Interviewer: The starting design is a 67-residue minibinder against a DUF600 family protein from Pseudomonadota.

The target reads: MSENLELMGNIARAIVNSGKMQGVEWVEISIVVTVDESGEASEIFGYAYDEKGNYTAVAPKLREIEQPVAAYREWLRQDGDKGFRKILFQFNRVSRKVNADFEYENLGRWQVTPKNVDDIIEQLRPNLGE

The binder reads: MEDKLLKRYYLKDENGKKYILELWRMADGESEQYKFIPGDKIVFVSFNIDELLEGFPKLKLEKEEVF

Folding the sequences together gives this model.
């Protein structure tokens, strides 16, 4: 397994083991984490999607997710990456597939507002099935 | 220990659409979480409400319940 996939796997494992995810029925999840310029996590939100496509709004605790996210960010920076300000991390717990999308400048990317929330829920829906 | 509802805010935008925002104390006793409910379902949960409020600066508070 590549180091990239190992680091992403550590993020997925932290999400699966998060206390806020216990009791939630889900197959796929999207988590958005915002970090400052030094890499300290400042915000997290997301949506868990069940087998029937129903969503549940979730917010894992930052301290449960922060370390593996920071490790992944720093690993990317060692290869010349300037360091993301937001990461969209997606995981399917049945297929074990992961995806990450990075934002470096537009801190409004994926921001939830009262006007766009229905659109964001659908925009963030993973498609990581087999 | 269970999560505890602390406050419920009844909000209205400039077009008359109504929203519920709830503040909860988490079971750990140390953190608070906001739940945003524009209808019958929680559609956003966060430990920080600032981004949501920045996207909707003209919400008017109609009623607050304290529990």
């Amino acid at each position: 397994m590549s180091e990239n996939l190992e680091l992403m796997g550590n993020i997925a494992r932290a999400i699966v083991n998060s206390g806020k995810m216990q009791g939630v029925e889900w197959v796929e999840i999207s988590i958005v984490v915002t970090v400052d310029e030094s890499g300290e996590a400042s915000e997290i939100f997301g949506y868990a999607y069940d087998e029937k496509g129903n969503y549940t709004a979730v917010a894992p605790k930052l301290r449960e997710i922060e370390q593996p996210v920071a490790a992944y960010r720093e690993w990317l920076r060692q290869d010349g990456d300037k360091g993301f300000r937001k990461i969209l991390f997606q995981f399917n717990r049945v297929s074990r597939k992961v995806n990450a999308d990075f934002e470096y400048e537009n801190l409004g990317r994926w921001q939830v507002t009262p006007k766009n929330v229905d659109d964001i829920i659908e925009q963030l829906r993973p498609n990581l099935g087999e | 220990m269970e999560d505890k509802l602390l406050k419920r805010y009844y909000l209205k935008d400039e077009n008359g659409k109504k929203y519920i925002l709830e503040l909860w104390r988490m079971a750990d006793g140390e953190s608070e979480q906001y739940k945003f409910i524009p209808g019958d379902k929680i559609v956003f949960v966060s430990f920080n409400i600032d981004e949501l409020l920045e996207g909707f600066p003209k919400l008017k508070l109609e009623k607050e319940e304290v529990f």

How does it sit?

Designer: It has no reliable placement on the target. All structures and binding effects here are computed, not measured.

Interviewer: True or false: a binder with arginine in place of Asp28 and phenylalanine in place of Glu30 is predicted to bind less tightly.

Designer: True. The replacements remove two negative charges from a loop, but neither version docks convincingly, so contacts cannot explain the loss.

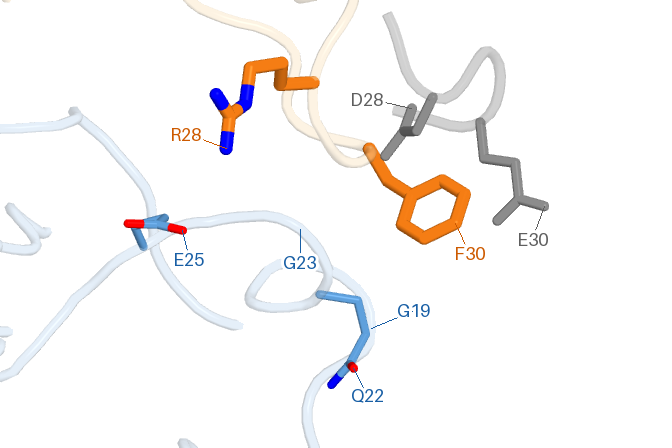
Arg28 and Phe30 near target Gly19, Gln22 and Glu25, with old side chains gray, new ones orange and target residues blue. Throughout, dashed lines are the polar contacts of just the one model drawn; a bond that most other predictions lack is treated as absent in the text.

Interviewer: How is binding affected by arginine in place of Glu51 and glutamine in place of Leu52?

Designer: Negatively, in the prediction. The binder's first helix has a charge reversed and loses a hydrophobic side chain, and placement remains uncertain.

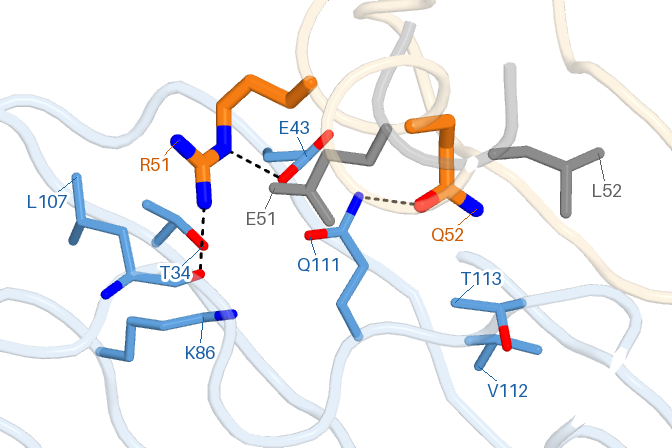
Arg51 and Gln52 with target Glu43, Lys86 and Gln111.

Interviewer: With leucine in place of Lys41 and methionine in place of Val43, how would the binder fare?

Designer: Likely worse than the incumbent, still the starting design. Its fourth strand becomes more hydrophobic without finding a definite position.

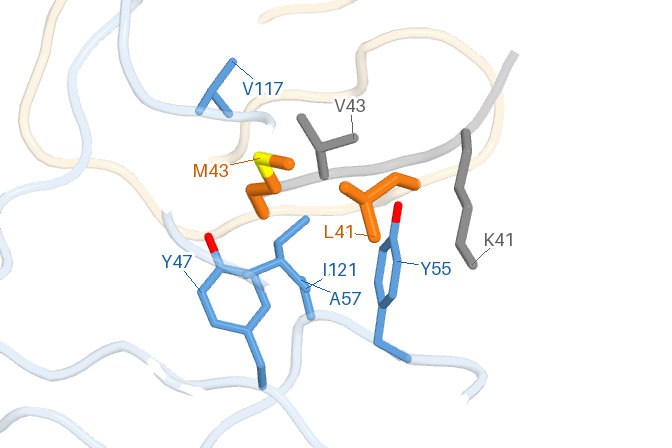
Leu41 and Met43 with target Tyr47, Tyr55 and Val117.

Interviewer: What is the expected affinity change for asparagine in place of Asp28?

Designer: A decrease. This loop side chain keeps its size and loses its charge, but there are no dependable contacts to interpret.

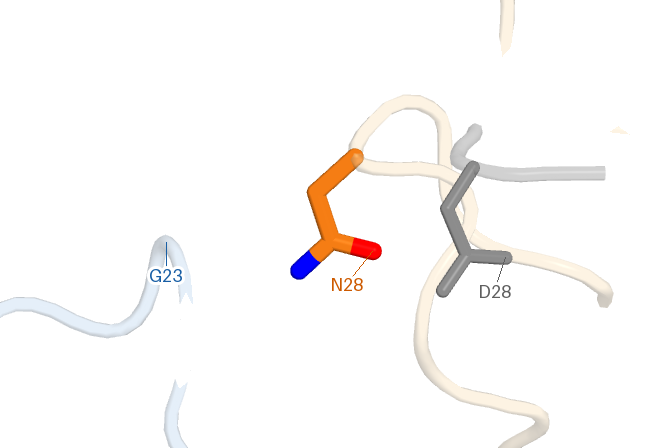
Asn28 with target Gly23.

Interviewer: Evaluate aspartate in place of Glu51: better, worse or equivalent?

Designer: Equivalent, as modelled. Shortening this helix acid leaves the docking unresolved, and the incumbent stays.

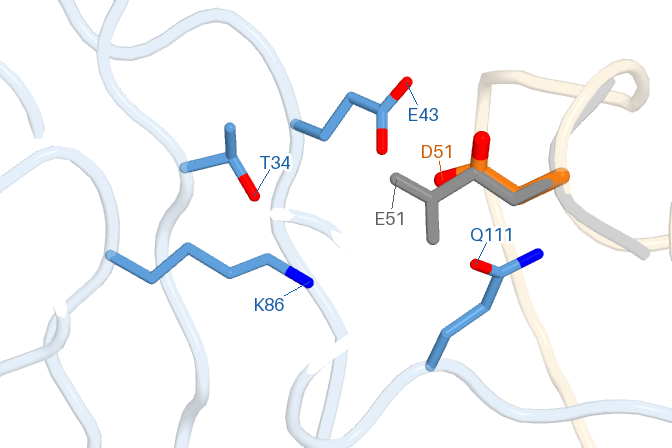
Asp51 with target Glu43, Lys86 and Gln111.

Interviewer: True or false: glutamate in place of Asp3, with tryptophan in place of Asp28, weakens predicted binding.

Designer: True. One loop acid lengthens and another gives way to a bulky ring, with no trustworthy interface to show which matters.

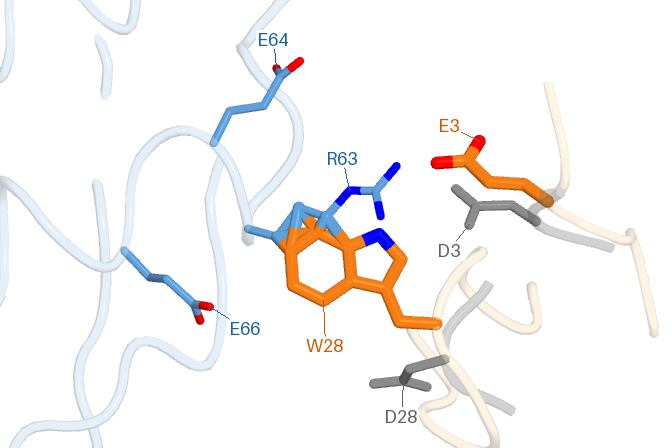
Glu3 and Trp28 with target Arg63, Glu64 and Glu66.

Interviewer: How is binding affected by alanine in place of Lys41?

Designer: Negatively, by prediction. The fourth strand loses a long, positive side chain. The candidate remains unplaced, so the cause is unclear.

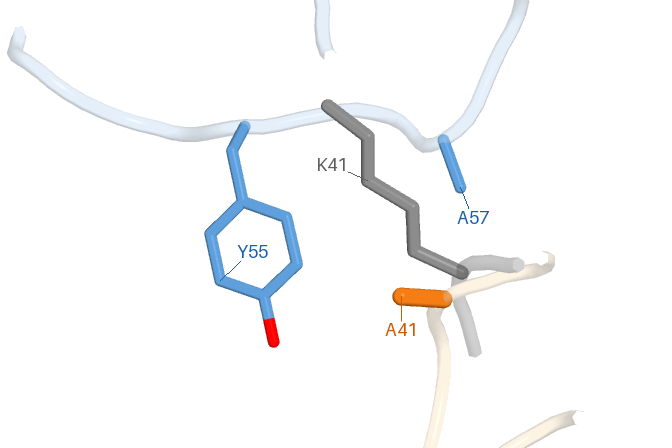
Ala41 with target Tyr55 and Ala57.

Interviewer: Were the binder to carry valine in place of Pro38, how would it fare?

Designer: Likely far better, and this candidate becomes the incumbent. Val38, in the third strand, makes no consistent contact with the target, so the benefit is probably indirect. Proline lacks the backbone NH used in strand pairing, whereas valine suits sheets, and a more regular sheet may present the binding face better.

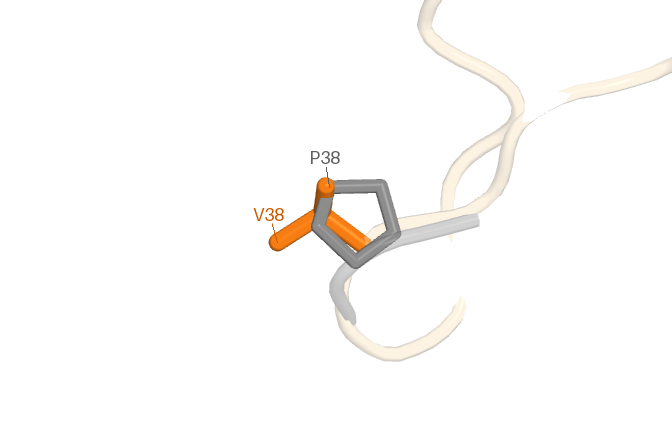
Valine in place of Pro38, with no target residue close enough to draw.

Interviewer: What affinity change is expected for tyrosine in place of Lys41 and lysine in place of Phe44?

Designer: A large decrease. In the incumbent's fourth strand, Lys41 lies against target Tyr55 and hydrogen-bonds to its backbone, while Phe44 rests on target Phe45 and Val112. The candidate loses its defined placement. A charge on that hydrophobic patch is a plausible cause, though either replacement could contribute.

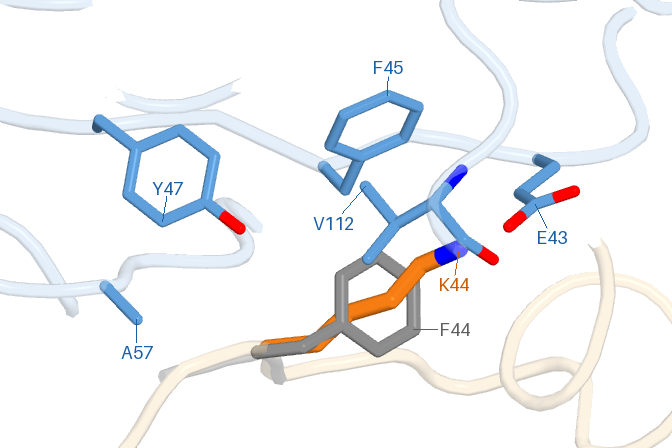
Lys44 overlaid on the incumbent's pose, with target Phe45, Tyr47 and Val112.

Interviewer: Evaluate leucine in place of Met26 with tyrosine in place of Phe44.

Designer: A better binder in the prediction, so both are carried forward. Tyr44 keeps an aromatic ring against target Phe45 and Val112. Loop residue Met26 leans on target Lys20, whereas Leu26 only grazes that lysine and target Lys61. Elsewhere, binder Asp3 gains a salt bridge to target Lys20, and binder Phe47 meets target Pro60. Neither replacement can take the credit alone.

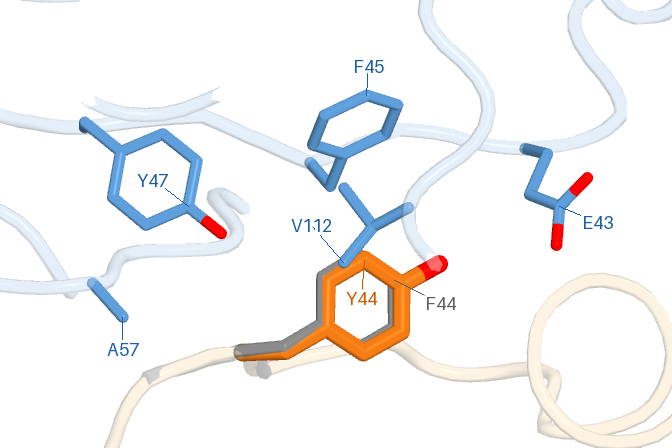
Tyr44 with target Phe45, Tyr47 and Val112.

Interviewer: True or false: glutamate in place of Val45, with tyrosine in place of Phe56, weakens binding.

Designer: False; predicted binding is tighter, and both join the incumbent. In the fourth strand, Val45 touches target Ala57 and Ala59. Glu45 lies along target Ala57 and Val58, hydrogen-bonds to the backbone of target Ala59 and forms a salt bridge with target Lys20. That lysine loses its bridge to binder Asp3 and now has binder Lys35, a like charge, nearby. In a loop, Tyr56 keeps the old ring's contact with target Pro114 and adds target Lys115. Both replacements may help.

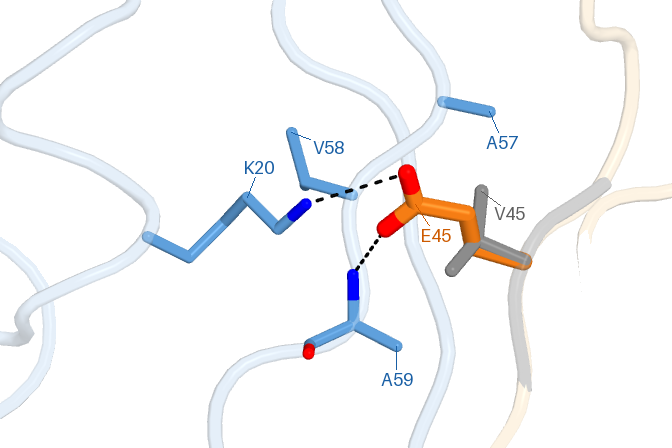
Glu45 with target Lys20, Ala57, Val58 and Ala59.

Interviewer: How is binding affected by isoleucine in place of Phe36?

Designer: Very negatively, as computed. The third strand's Phe36 sits against target Pro114, while isoleucine makes no lasting contact. Binder Glu45 also comes away from target Val58. Aromatic rings stack well on proline, so hydrophobicity alone seems insufficient here.

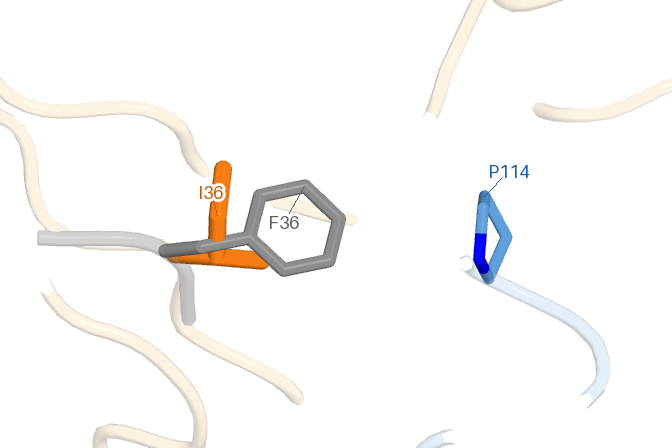
Ile36 with target Pro114.

Interviewer: How would the binder fare with glutamate in place of Ile42 and alanine in place of Gly55?

Designer: Likely far worse. Ile42, in the fourth strand, only brushes target Tyr55 and Ala57, as the helix's Gly55 does target Gln111 and Thr113, yet the candidate no longer docks reliably. Such light contacts explain little; the binder's own fold may suffer.

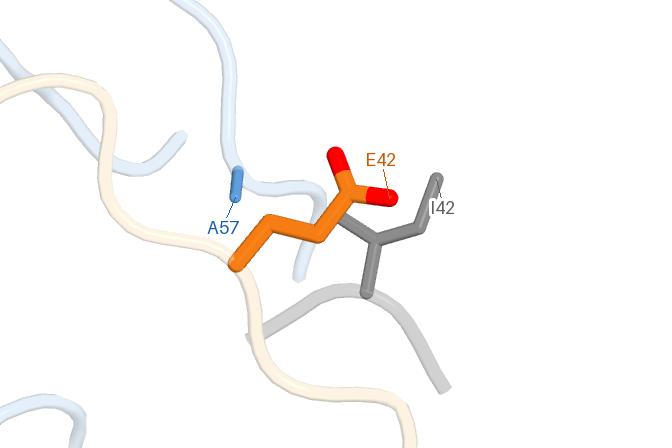
Glu42 with target Ala57.

Interviewer: What is the expected affinity change for arginine in place of Asp28 and glutamine in place of Leu59?

Designer: A large decrease. Asp28 forms salt bridges with target Lys61 and Arg63, while arginine manages only a backbone hydrogen bond to that lysine. In another loop, Gln59 loses leucine's faint touch on target Pro114. Binder Leu52 also leaves that proline and binder Glu45 leaves target Val58, although binder Ser46 gains a hydrogen bond to target Glu43. Reversing the charge beside a positive patch probably hurts, but its effect is not isolated.

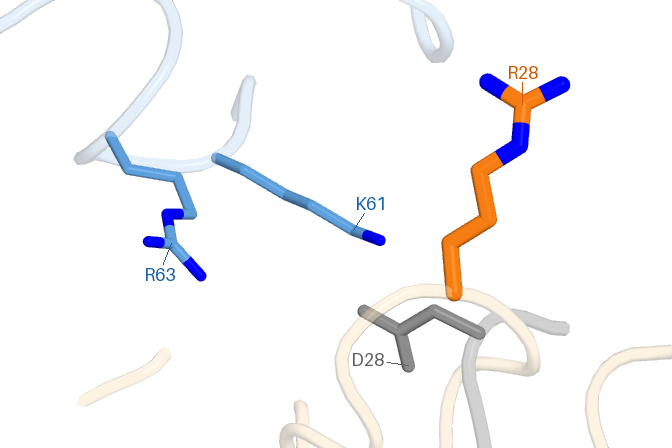
Arg28 with target Lys61 and Arg63.

Interviewer: Evaluate tryptophan in place of Val43.

Designer: A far worse binder, as modelled. Val43 ties the fourth strand to target Tyr47 by a backbone hydrogen bond and nestles against target Val117. With tryptophan, no clear binding arrangement remains, suggesting that the ring is too large for this space.

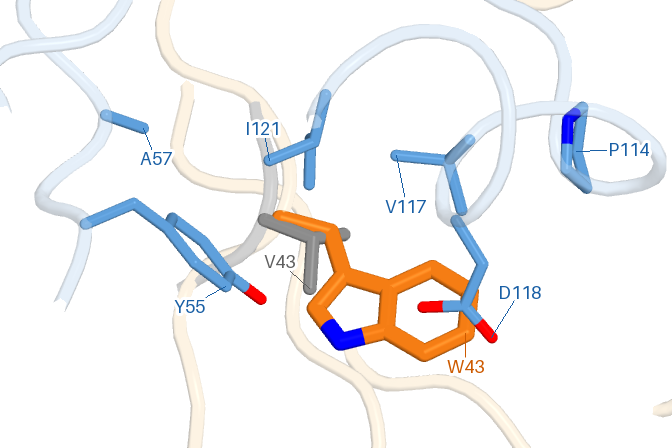
Trp43 with target Tyr55, Pro114, Val117 and Ile121.

Interviewer: True or false: tryptophan in place of Phe47, with phenylalanine in place of Glu51, weakens binding.

Designer: False; predicted binding is roughly equal, so the incumbent stays. In its loop, Trp47 still covers target Ala59, Pro60 and Lys61, losing target Ile44 but hydrogen-bonding to the proline's backbone. Phe51 removes a like charge near target Glu43, but trades a backbone hydrogen bond to target Gln111 for glancing contacts from there to Pro114. Gains and losses may cancel.

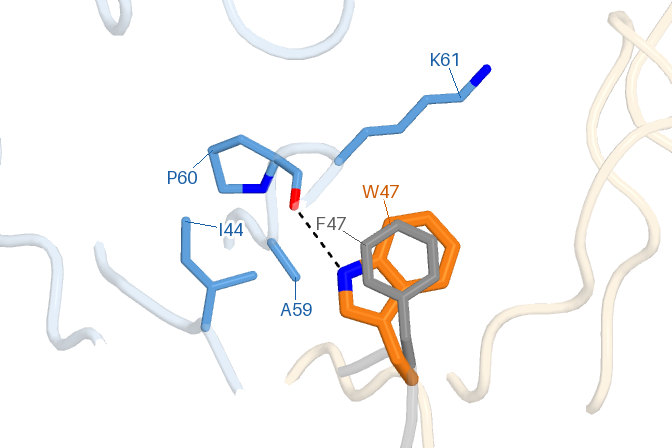
Trp47 with target Ile44, Ala59, Pro60 and Lys61.

Interviewer: How is binding affected by methionine in place of Gln33 and arginine in place of Lys35?

Designer: Hardly at all in the prediction, and neither third-strand replacement is kept. Met33 exchanges a hydrogen bond to target Ala59's backbone for packing on that residue, and Arg35 still puts a positive charge near target Lys20. Binder Asp28 loses its bridge to target Arg63, with no evident net cost.

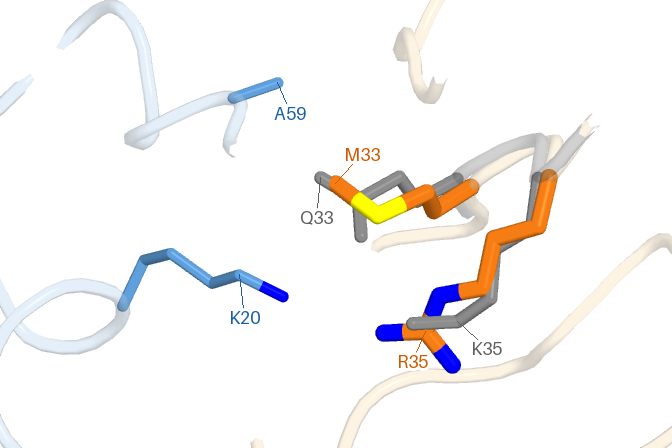
Met33 and Arg35 with target Lys20 and Ala59.

Interviewer: Were the binder to carry isoleucine in place of Phe47 and glycine in place of Asn48, how would it fare?

Designer: Likely far worse. Phe47 spans target Ile44, Ala59, Pro60 and Lys61, and Asn48 skims target Glu43; neither successor holds a contact. Binder Glu45 loses target Val58, although binder Ser46 gains a hydrogen bond to target Ile44's backbone and binder Lys35 moves clear of target Lys20. The missing ring, a more flexible loop or both could be responsible.

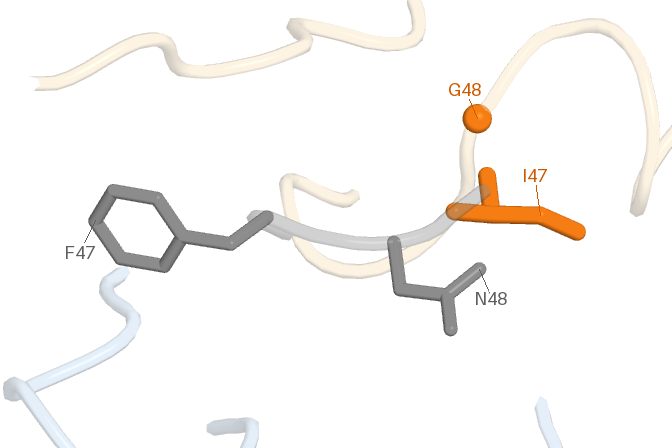
Ile47 and Gly48, with no target residue close enough to draw.

Interviewer: Which design is best overall?

Designer: The one carrying Leu26, Val38, Tyr44, Glu45 and Tyr56. It has a confidently modelled interface and is predicted to bind far better than the start.

It reads: MEDKLLKRYYLKDENGKKYILELWRLADGESEQYKFIVGDKIVYESFNIDELLEGYPKLKLEKEEVF

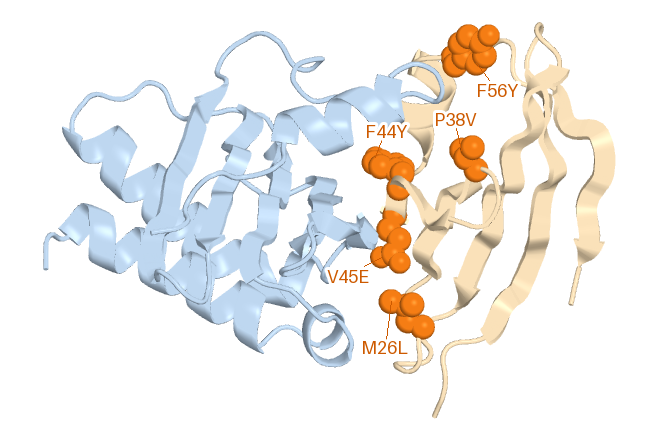
The final complex, with the target pale blue, the binder pale orange and changed side chains as orange spheres.

Interviewer: What does this target want from a binder?

Designer: The predictions favor a fourth strand hydrogen-bonded to the target through Lys41, Val43 and Glu45, apparently supported by valine rather than proline at binder position 38. They favor aromatic rings at binder position 44 against target Phe45 and Val112, at 47 around target Pro60, and at 36 and 56 against target Pro114, which binder Tyr19 and Leu52 also meet. Acids appear to suit position 28, facing target Lys61 and Arg63, and position 45, facing target Lys20.

They disfavor a bulky ring at binder position 43 and losing the ring at 36. With less certainty, because those replacements come in pairs, they also argue against charge at 42 or 44, a positive residue at 28 and losing the ring at 47.